Minibinder mutations against a LysR-family regulator

The target is a LysR-family DNA-binding transcriptional regulator from Gammaproteobacteria.

Target sequence: MNNLTQFDLKLLQVFRTVVECGGFTAAETSLNITRSTISIHIANLEQRLKLRLCHRGRQGFALTQEGQQIYNGILQLGEAQQHFSRLVASLDNQLSGELVVLSSDQLPPSRLSWLAKVIDRLAEVAPELELCLDTAPLQHIELAMLRDEAHLGLMPGYRQIDGLSYQPLFSTPIYLCCAQGHPLFERPDAEIDDALLASYPAIYPGVDIDPAGRAQLQKLTPKAKAYQFDTRLALLLSGRYLGYLPEELAKPYQQTAQGPRLRFIKPQHYQYAFRQSLVRKQNPKEQTKVQLAFELFHAMMDS

Starting binder: SRRRRRVARILERLAPRASSAVERRIRESLYGLLAVAEQLLDAGTPRSLAQAERILDVIERILDERR

Modelled complex:
Amino acid sequence: MNNLTQFDLKLLQVFRTVVECGGFTAAETSLNITRSTISIHIANLEQRLKLRLCHRGRQGFALTQEGQQIYNGILQLGEAQQHFSRLVASLDNQLSGELVVLSSDQLPPSRLSWLAKVIDRLAEVAPELELCLDTAPLQHIELAMLRDEAHLGLMPGYRQIDGLSYQPLFSTPIYLCCAQGHPLFERPDAEIDDALLASYPAIYPGVDIDPAGRAQLQKLTPKAKAYQFDTRLALLLSGRYLGYLPEELAKPYQQTAQGPRLRFIKPQHYQYAFRQSLVRKQNPKEQTKVQLAFELFHAMMDS
Amino acid sequence: SRRRRRVARILERLAPRASSAVERRIRESLYGLLAVAEQLLDAGTPRSLAQAERILDVIERILDERR
């Protein structure tokens, strides 16, 4: 186990109670859950730690040597948790003021539905929050979070910096496109290869990106810079450039009343995943607010 | 107490193993939300108790919607 999660902490607390009560049955009253539920939680903990913590059977409950060491560690952890709880109790309303969430790029339509659910839940649980949702350049987001000026970032996680925590959230398929009027628009896929693509001007994001995306972009000849997908789309629709665009943003242009305006070029071959993480400062000033929002963003993600 | 009994019922609903990577991620997030709610219950002020109850409401709704 490399990192302790809230899931792990809860399972450790169940184990602590079982130890202090002297068995699974004895812990039922203290935990207000059934022995069978306790047993499942302990099994989950043992699987997470890759350790056997206790023996159970006809001879009763007993700790293993590893179980005793884990129990002692839980006691130390419990003292730290109590200090944190006292800090929370001494603070005013921690679920008020601004919640600032910055995204490095435009979200595809399917992710707007997810974000709307998150917003609804945030308004339900923390109605005093002023939600501040916006886009910003990647480096700005990183600096803003490190300075406690932003609480969460939706951004790529391939390049991680010290002081921030990155949790993969979703990926978006992204394909090479061109628009009506481009020389390749009517060209059959069978006639298109890397050499032909390199002979036409292409759009690049102007910042470093994930290795798979970099490998695809290296096949092209950069002539225009656009990181945001909406400005990239404008360059594509001019008919003068090749460029990568998320499928969902391209789709309305693949069939219009005047026929197709965009096409994908060999999409099985010229594609990569645009991967985004949910990012937060490791030790934020407003820890309860950040933790609540972080968990809601993840809990509402269906995929 | 009544709030602690809600926590216990949620723990019972979270105990079964998730059937997929997506379900496991969601359950881990629900444990995280529950931890925030418990911290607010421990703080014990009228405001923090109200905030905890709203978080517990959301956890239960997410669990209900996924059955």

All structures here are modeled, and every binding outcome is a prediction drawn from them, not a measurement.

1. S29T lowers predicted affinity relative to the starting binder, the first baseline. In the binder's second helix, S29 rests against target H298 and A299. Threonine's extra methyl group may crowd this spot, though the mutant cannot be placed reliably enough to tell. Serine stays.

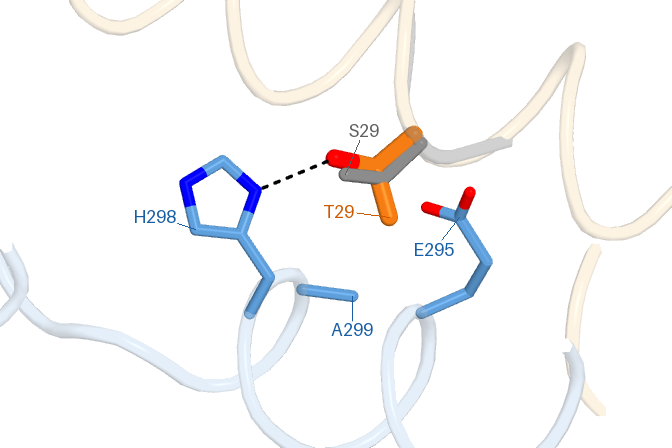
S29T beside target E295, H298 and A299, with the old side chain gray, the new one orange and target residues blue. These views use one predicted model apiece and draw its polar contacts as dashes; the text goes by what most predictions agree on, which may be fewer bonds.

2. E12Q, D42T and I62L leave computed binding about the same and are not kept. In the binder's first helix, Q12 gives up the glutamate's contacts with target I33, T34 and T37, suggesting that these are dispensable. Binder position 42 had little contact to lose, and L62 meets target M300 as isoleucine did.

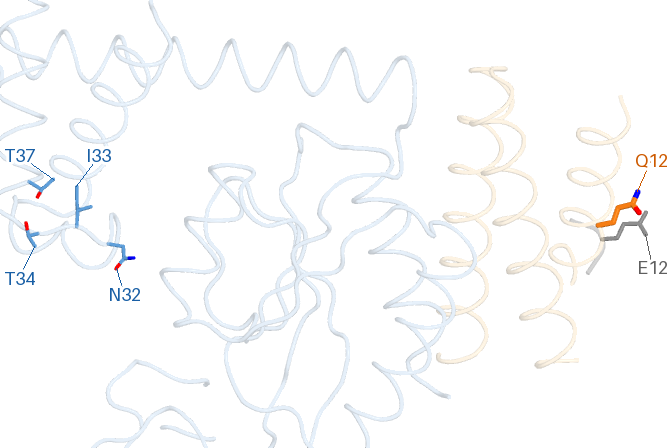
E12Q with target N32, I33, T34 and T37.

3. With E38Y, Q51F and D57Y, predicted affinity falls, so the baseline stands. The aromatic replacements cannot reproduce binder E38's salt bridge to target K10 or Q51's hydrogen bond to target N93, while binder D57 only grazed the target. The mutant's placement is uncertain, and no single mutation can be blamed.

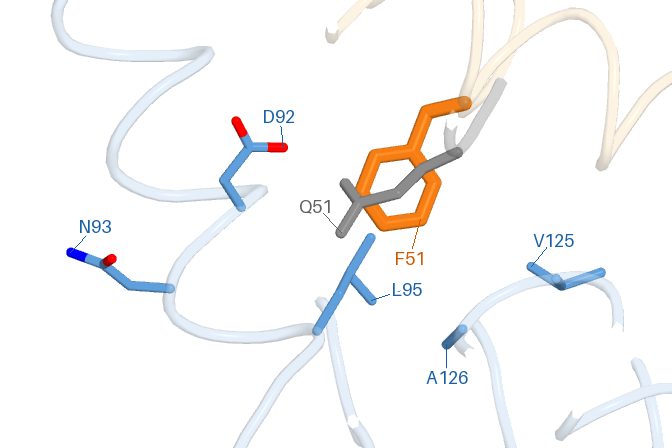
Q51F among target D92, N93, L95 and V125.

4. The R25H, L33F and R54H mutant is far less likely to bind, by the model, and is dropped. In the baseline, the two arginines hydrogen-bond to the target backbone, R25 at H298 and M301 and R54 at V125, while binder L33 lies against target E295 and L296. Histidine may be too short or phenylalanine too bulky, but there is no dependable structure to check.

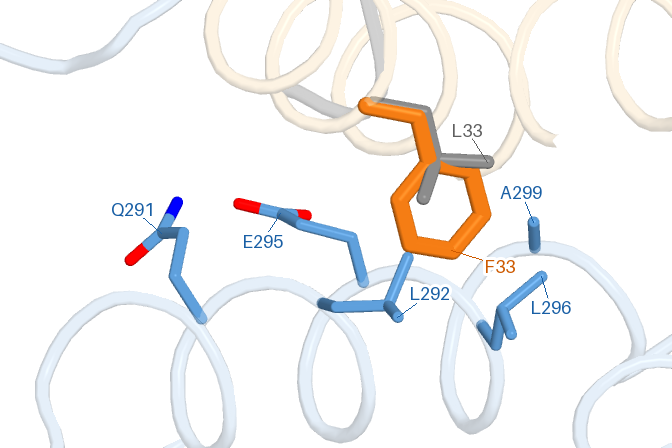
L33F overlaid on the baseline pose, near target L292, E295 and L296.

5. R25T, I26M and L33N make little difference to predicted affinity. The binder sits differently, however, with T25 hydrogen-bonded to target K225, N33 to target R159, and M26 lacking a regular partner. The tie therefore does not show that the original site accepts these polar residues. The baseline is retained.

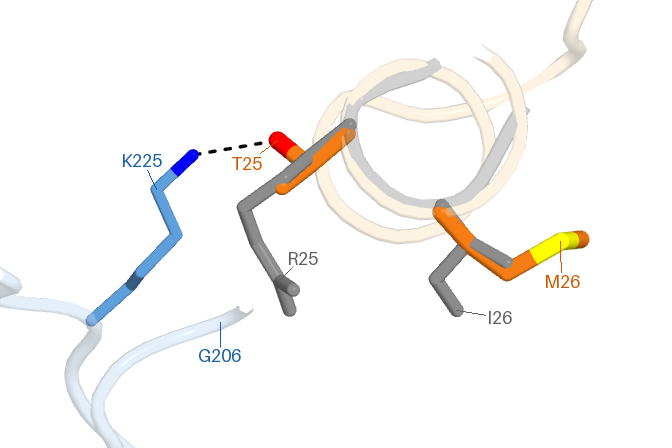
R25T and I26M near target G206 and K225, with the old binder overlaid on the new pose.

6. Computed binding goes down sharply with L33D, L40V and V58L, which are discarded. No reliable pose emerges. In the baseline arrangement, binder D33 would put a negative charge beside target E295 and the nonpolar L296, a plausible penalty. The mutations at binder position 40, near target L95, and 58, against target R121, E124 and V125, may also contribute.

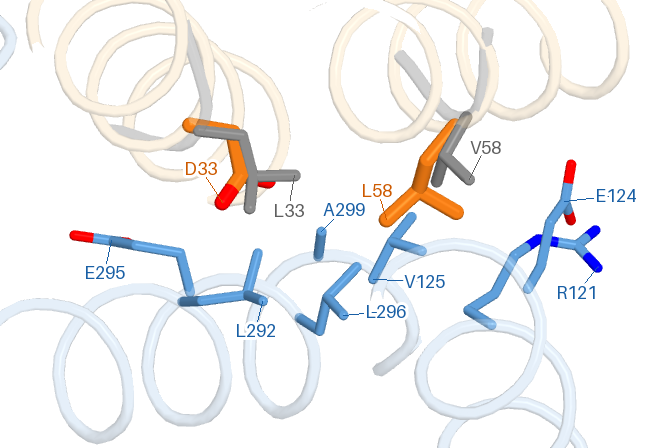
L33D and V58L overlaid on the baseline pose, with target R121, E124, V125, E295 and L296.

7. L40F raises predicted affinity greatly and becomes the baseline. Leucine, late in the second helix, hardly reached target L95, whereas the larger ring lies against both L95 and T288 and probably fills empty space. The binder shifts, bringing its I26 onto target A299 and M301 and its L33 onto target L292. First-helix contacts with target K10, N32 and H41 are lost, apparently an affordable trade.

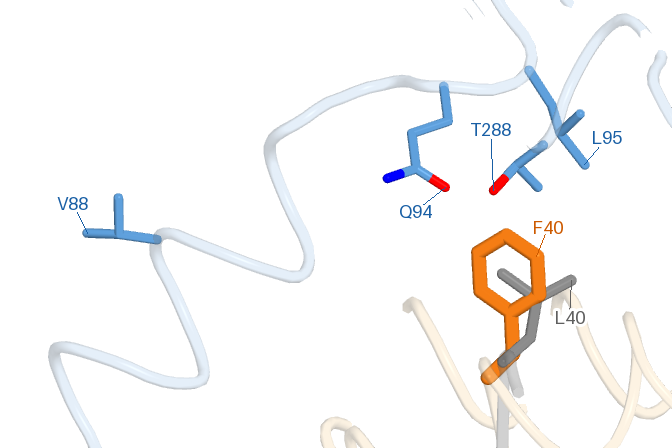
L40F with target V88, Q94, L95 and T288.

8. L14I, S29G and Q51Y are together computed to be favorable, and all carry forward. In the binder's third helix, Y51 stays against target L95 and hydrogen-bonds to target E128, a pairing suited to a ring tipped with a hydroxyl. Binder G29 gives up serine's hydrogen bonds to target E295 and H298 but may allow a closer approach. Binder I14, in a loop, makes no lasting contact. The credit cannot be divided among them.

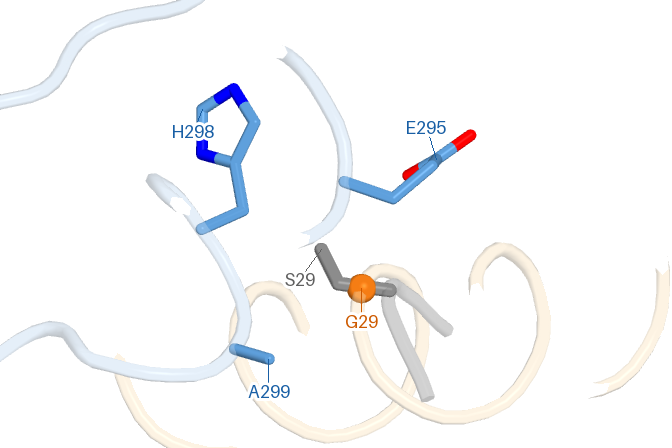
S29G facing target E295, H298 and A299.

9. Predicted affinity holds roughly level with T45S, R61K and E65R, which are not adopted. Binder K61 preserves the salt bridge to target E124, but S45 loses a hydrogen bond to target D92, and R65 exchanges a salt bridge with target R121 for a like charge nearby, target K117. The contacts do not explain why this costs so little.

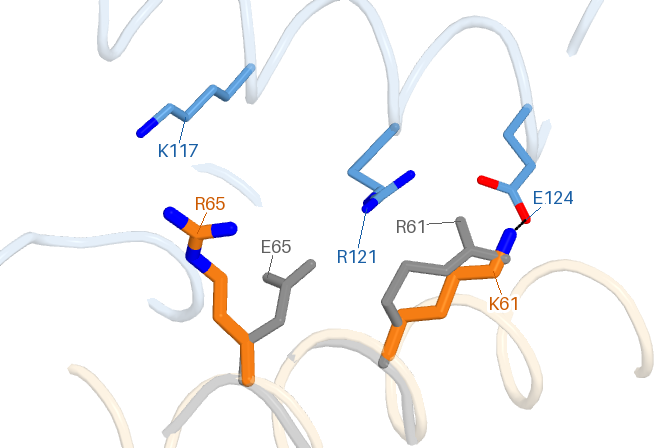
R61K and E65R with target K117, R121 and E124.

10. L30F, R47A and I55M are computed to be about neutral, leaving the baseline in place. Binder F30 still meets target A299, and M55 still meets target V125 and L292, as expected of nonpolar swaps. Links to target D92 and E128 disappear, perhaps offset by new hydrogen bonds from binder E28 to target T5 and Q6.

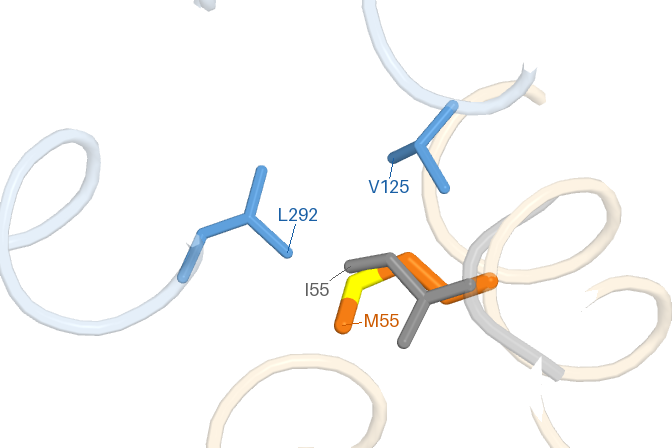
I55M beside target V125 and L292, with the old binder overlaid on the new pose.

11. Predicted affinity decreases with L30V, F40L and E65D, and none is kept. Binder D65 retains the salt bridge to target R121, but the smaller V30 loses target A299, and L40 loses target T288 and only skims L95. Given mutant 7, removing the ring is probably part of the cause.

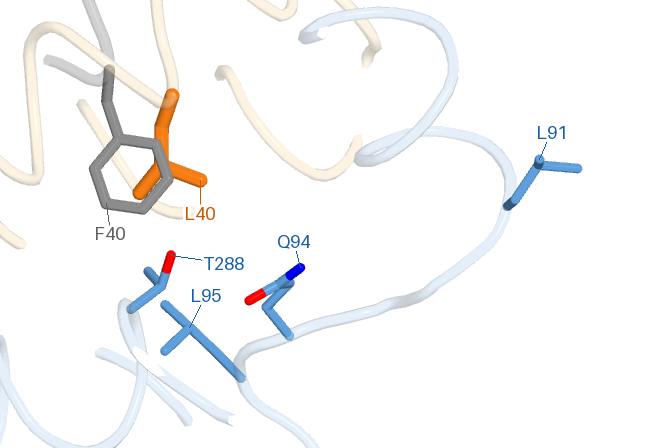
F40L with target L91, Q94, L95 and T288.

12. R54Y sends computed binding down steeply, so arginine stays. Tyrosine touches target V125 and P127 but lacks arginine's hydrogen bond to the V125 backbone, and binder R47 also lets go of target D92. A long, flexible donor seems to suit the backbone carbonyls at the end of this target helix better than a rigid ring does.

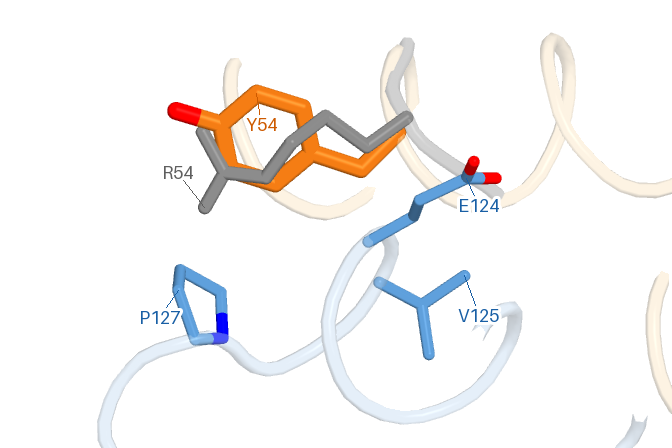
R54Y beside target E124, V125 and P127.

13. L33V, Y51F and R61M are computed to be strongly unfavorable and are set aside. Each keeps its packing partners, yet binder F51 loses the hydrogen bond to target E128 and M61 the salt bridge to target E124. Binder I55 also parts from target L292. The missing polar links are a plausible cause, although the shorter V33 may matter too.

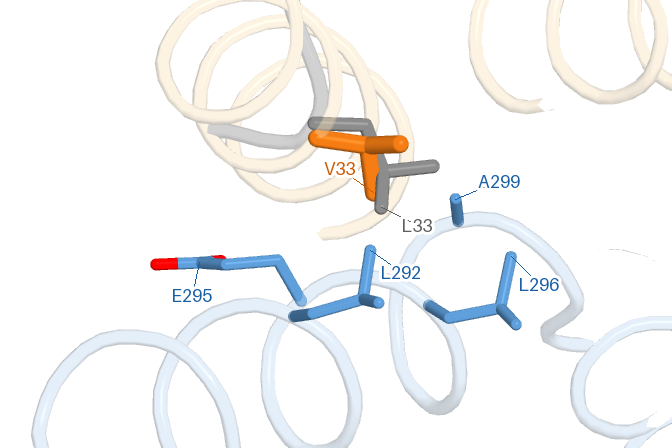
L33V with target L292, E295, L296 and A299.

14. With I26V, E28S and R61K, predicted affinity increases, giving a new baseline. Binder V26 keeps target A299 and M301 while releasing S303, and K61 adds packing to its salt bridge with target E124. Binder S28 removes a negative charge near target E295, which may ease repulsion. Elsewhere, binder V22 gains target M301, and R47 and Y51 gain target Q94. No one mutation is isolated as the cause.

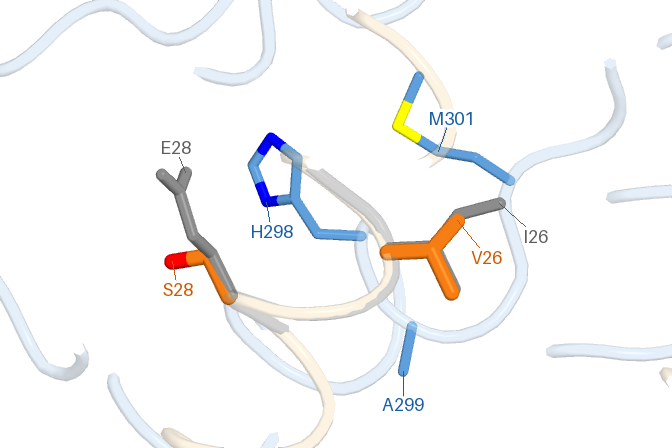
I26V and E28S near target H298, A299 and M301, with the old binder overlaid on the new pose.

15. A43V, Y51F and R54M make the binder much less likely to bind, by the model, and are rejected. Binder F51 and M54 still touch target L95 and V125, but their hydrogen bonds to target E128 and the backbone of L95, E124 and V125 are gone. Binder V43 remains peripheral. As in mutants 12 and 13, nonpolar contact alone appears insufficient here.

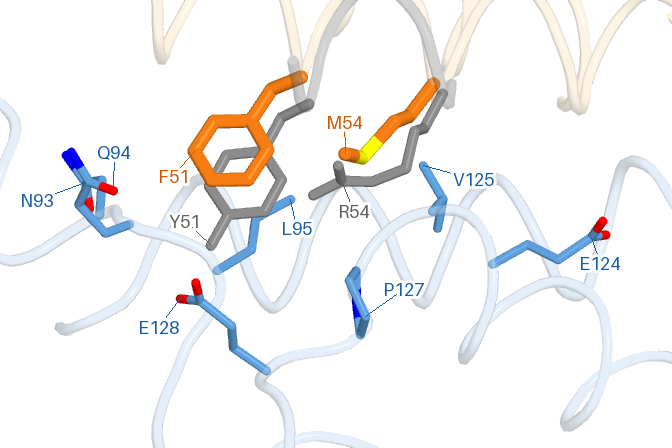
Y51F and R54M with target Q94, L95, E124, V125 and E128.

16. For R27M, G29S and I62M, predicted affinity falls a long way, and the baseline holds. Binder M27 has no stable partner, and M62 keeps target A299 and M300. Binder S29 regains hydrogen bonds to target E295 and H298, while R25 moves from target P168 to the backbone of H298 and M301, and V22 loses target M301. A side chain at 29 may disturb how the helix sits, which would fit mutants 1 and 8, but the methionines could share the blame.

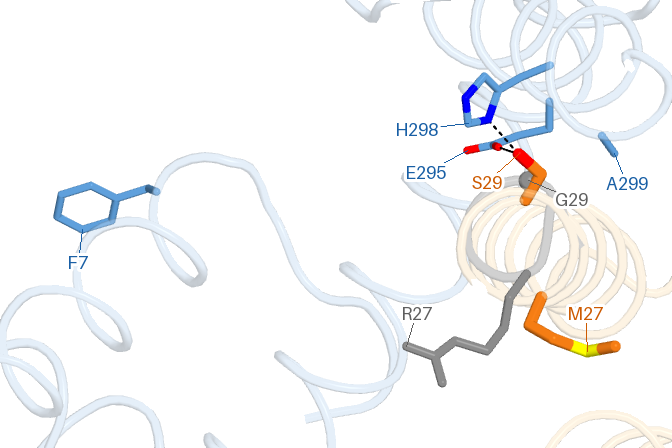
G29S and R27M with target F7, E295, H298 and A299.

The best design is mutant 14, which carries L14I, I26V, E28S, S29G, L40F, Q51Y and R61K. Its predicted affinity is far above that of the starting binder, and its interface is modeled with confidence.

Final binder: SRRRRRVARILERIAPRASSAVERRVRSGLYGLLAVAEQFLDAGTPRSLAYAERILDVIEKILDERR

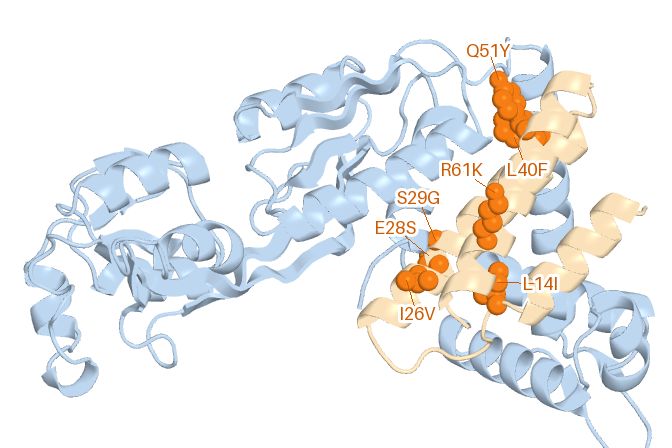
The final complex, with the target pale blue, the binder pale orange and side chains that differ from the start as orange spheres.

The predictions favor a binder that grips this target through its second and third helices. Nonpolar binder residues V22, V26, L30, L33, V36, I55 and I62 cover the target's C-terminal stretch from Q291 to S303, and binder V58 sits against target R121, E124 and V125. The clearest preferences, each supported by a single mutation, are phenylalanine at binder position 40, against target L95 and T288, and arginine at 54, donating hydrogen bonds to the target backbone at E124 and V125.

With less certainty, the predictions favor binder tyrosine at 51 to span target L95 and E128, glycine at 29, a neutral residue at 28, and a positive charge at 61 facing target E124. They argue against threonine at 29, a smaller side chain at 40, and replacing the hydrogen bonds at 51 and 54 with packing alone. Leucine is the safest choice at 33, since every mutant that replaces it either loses predicted affinity or takes a different pose.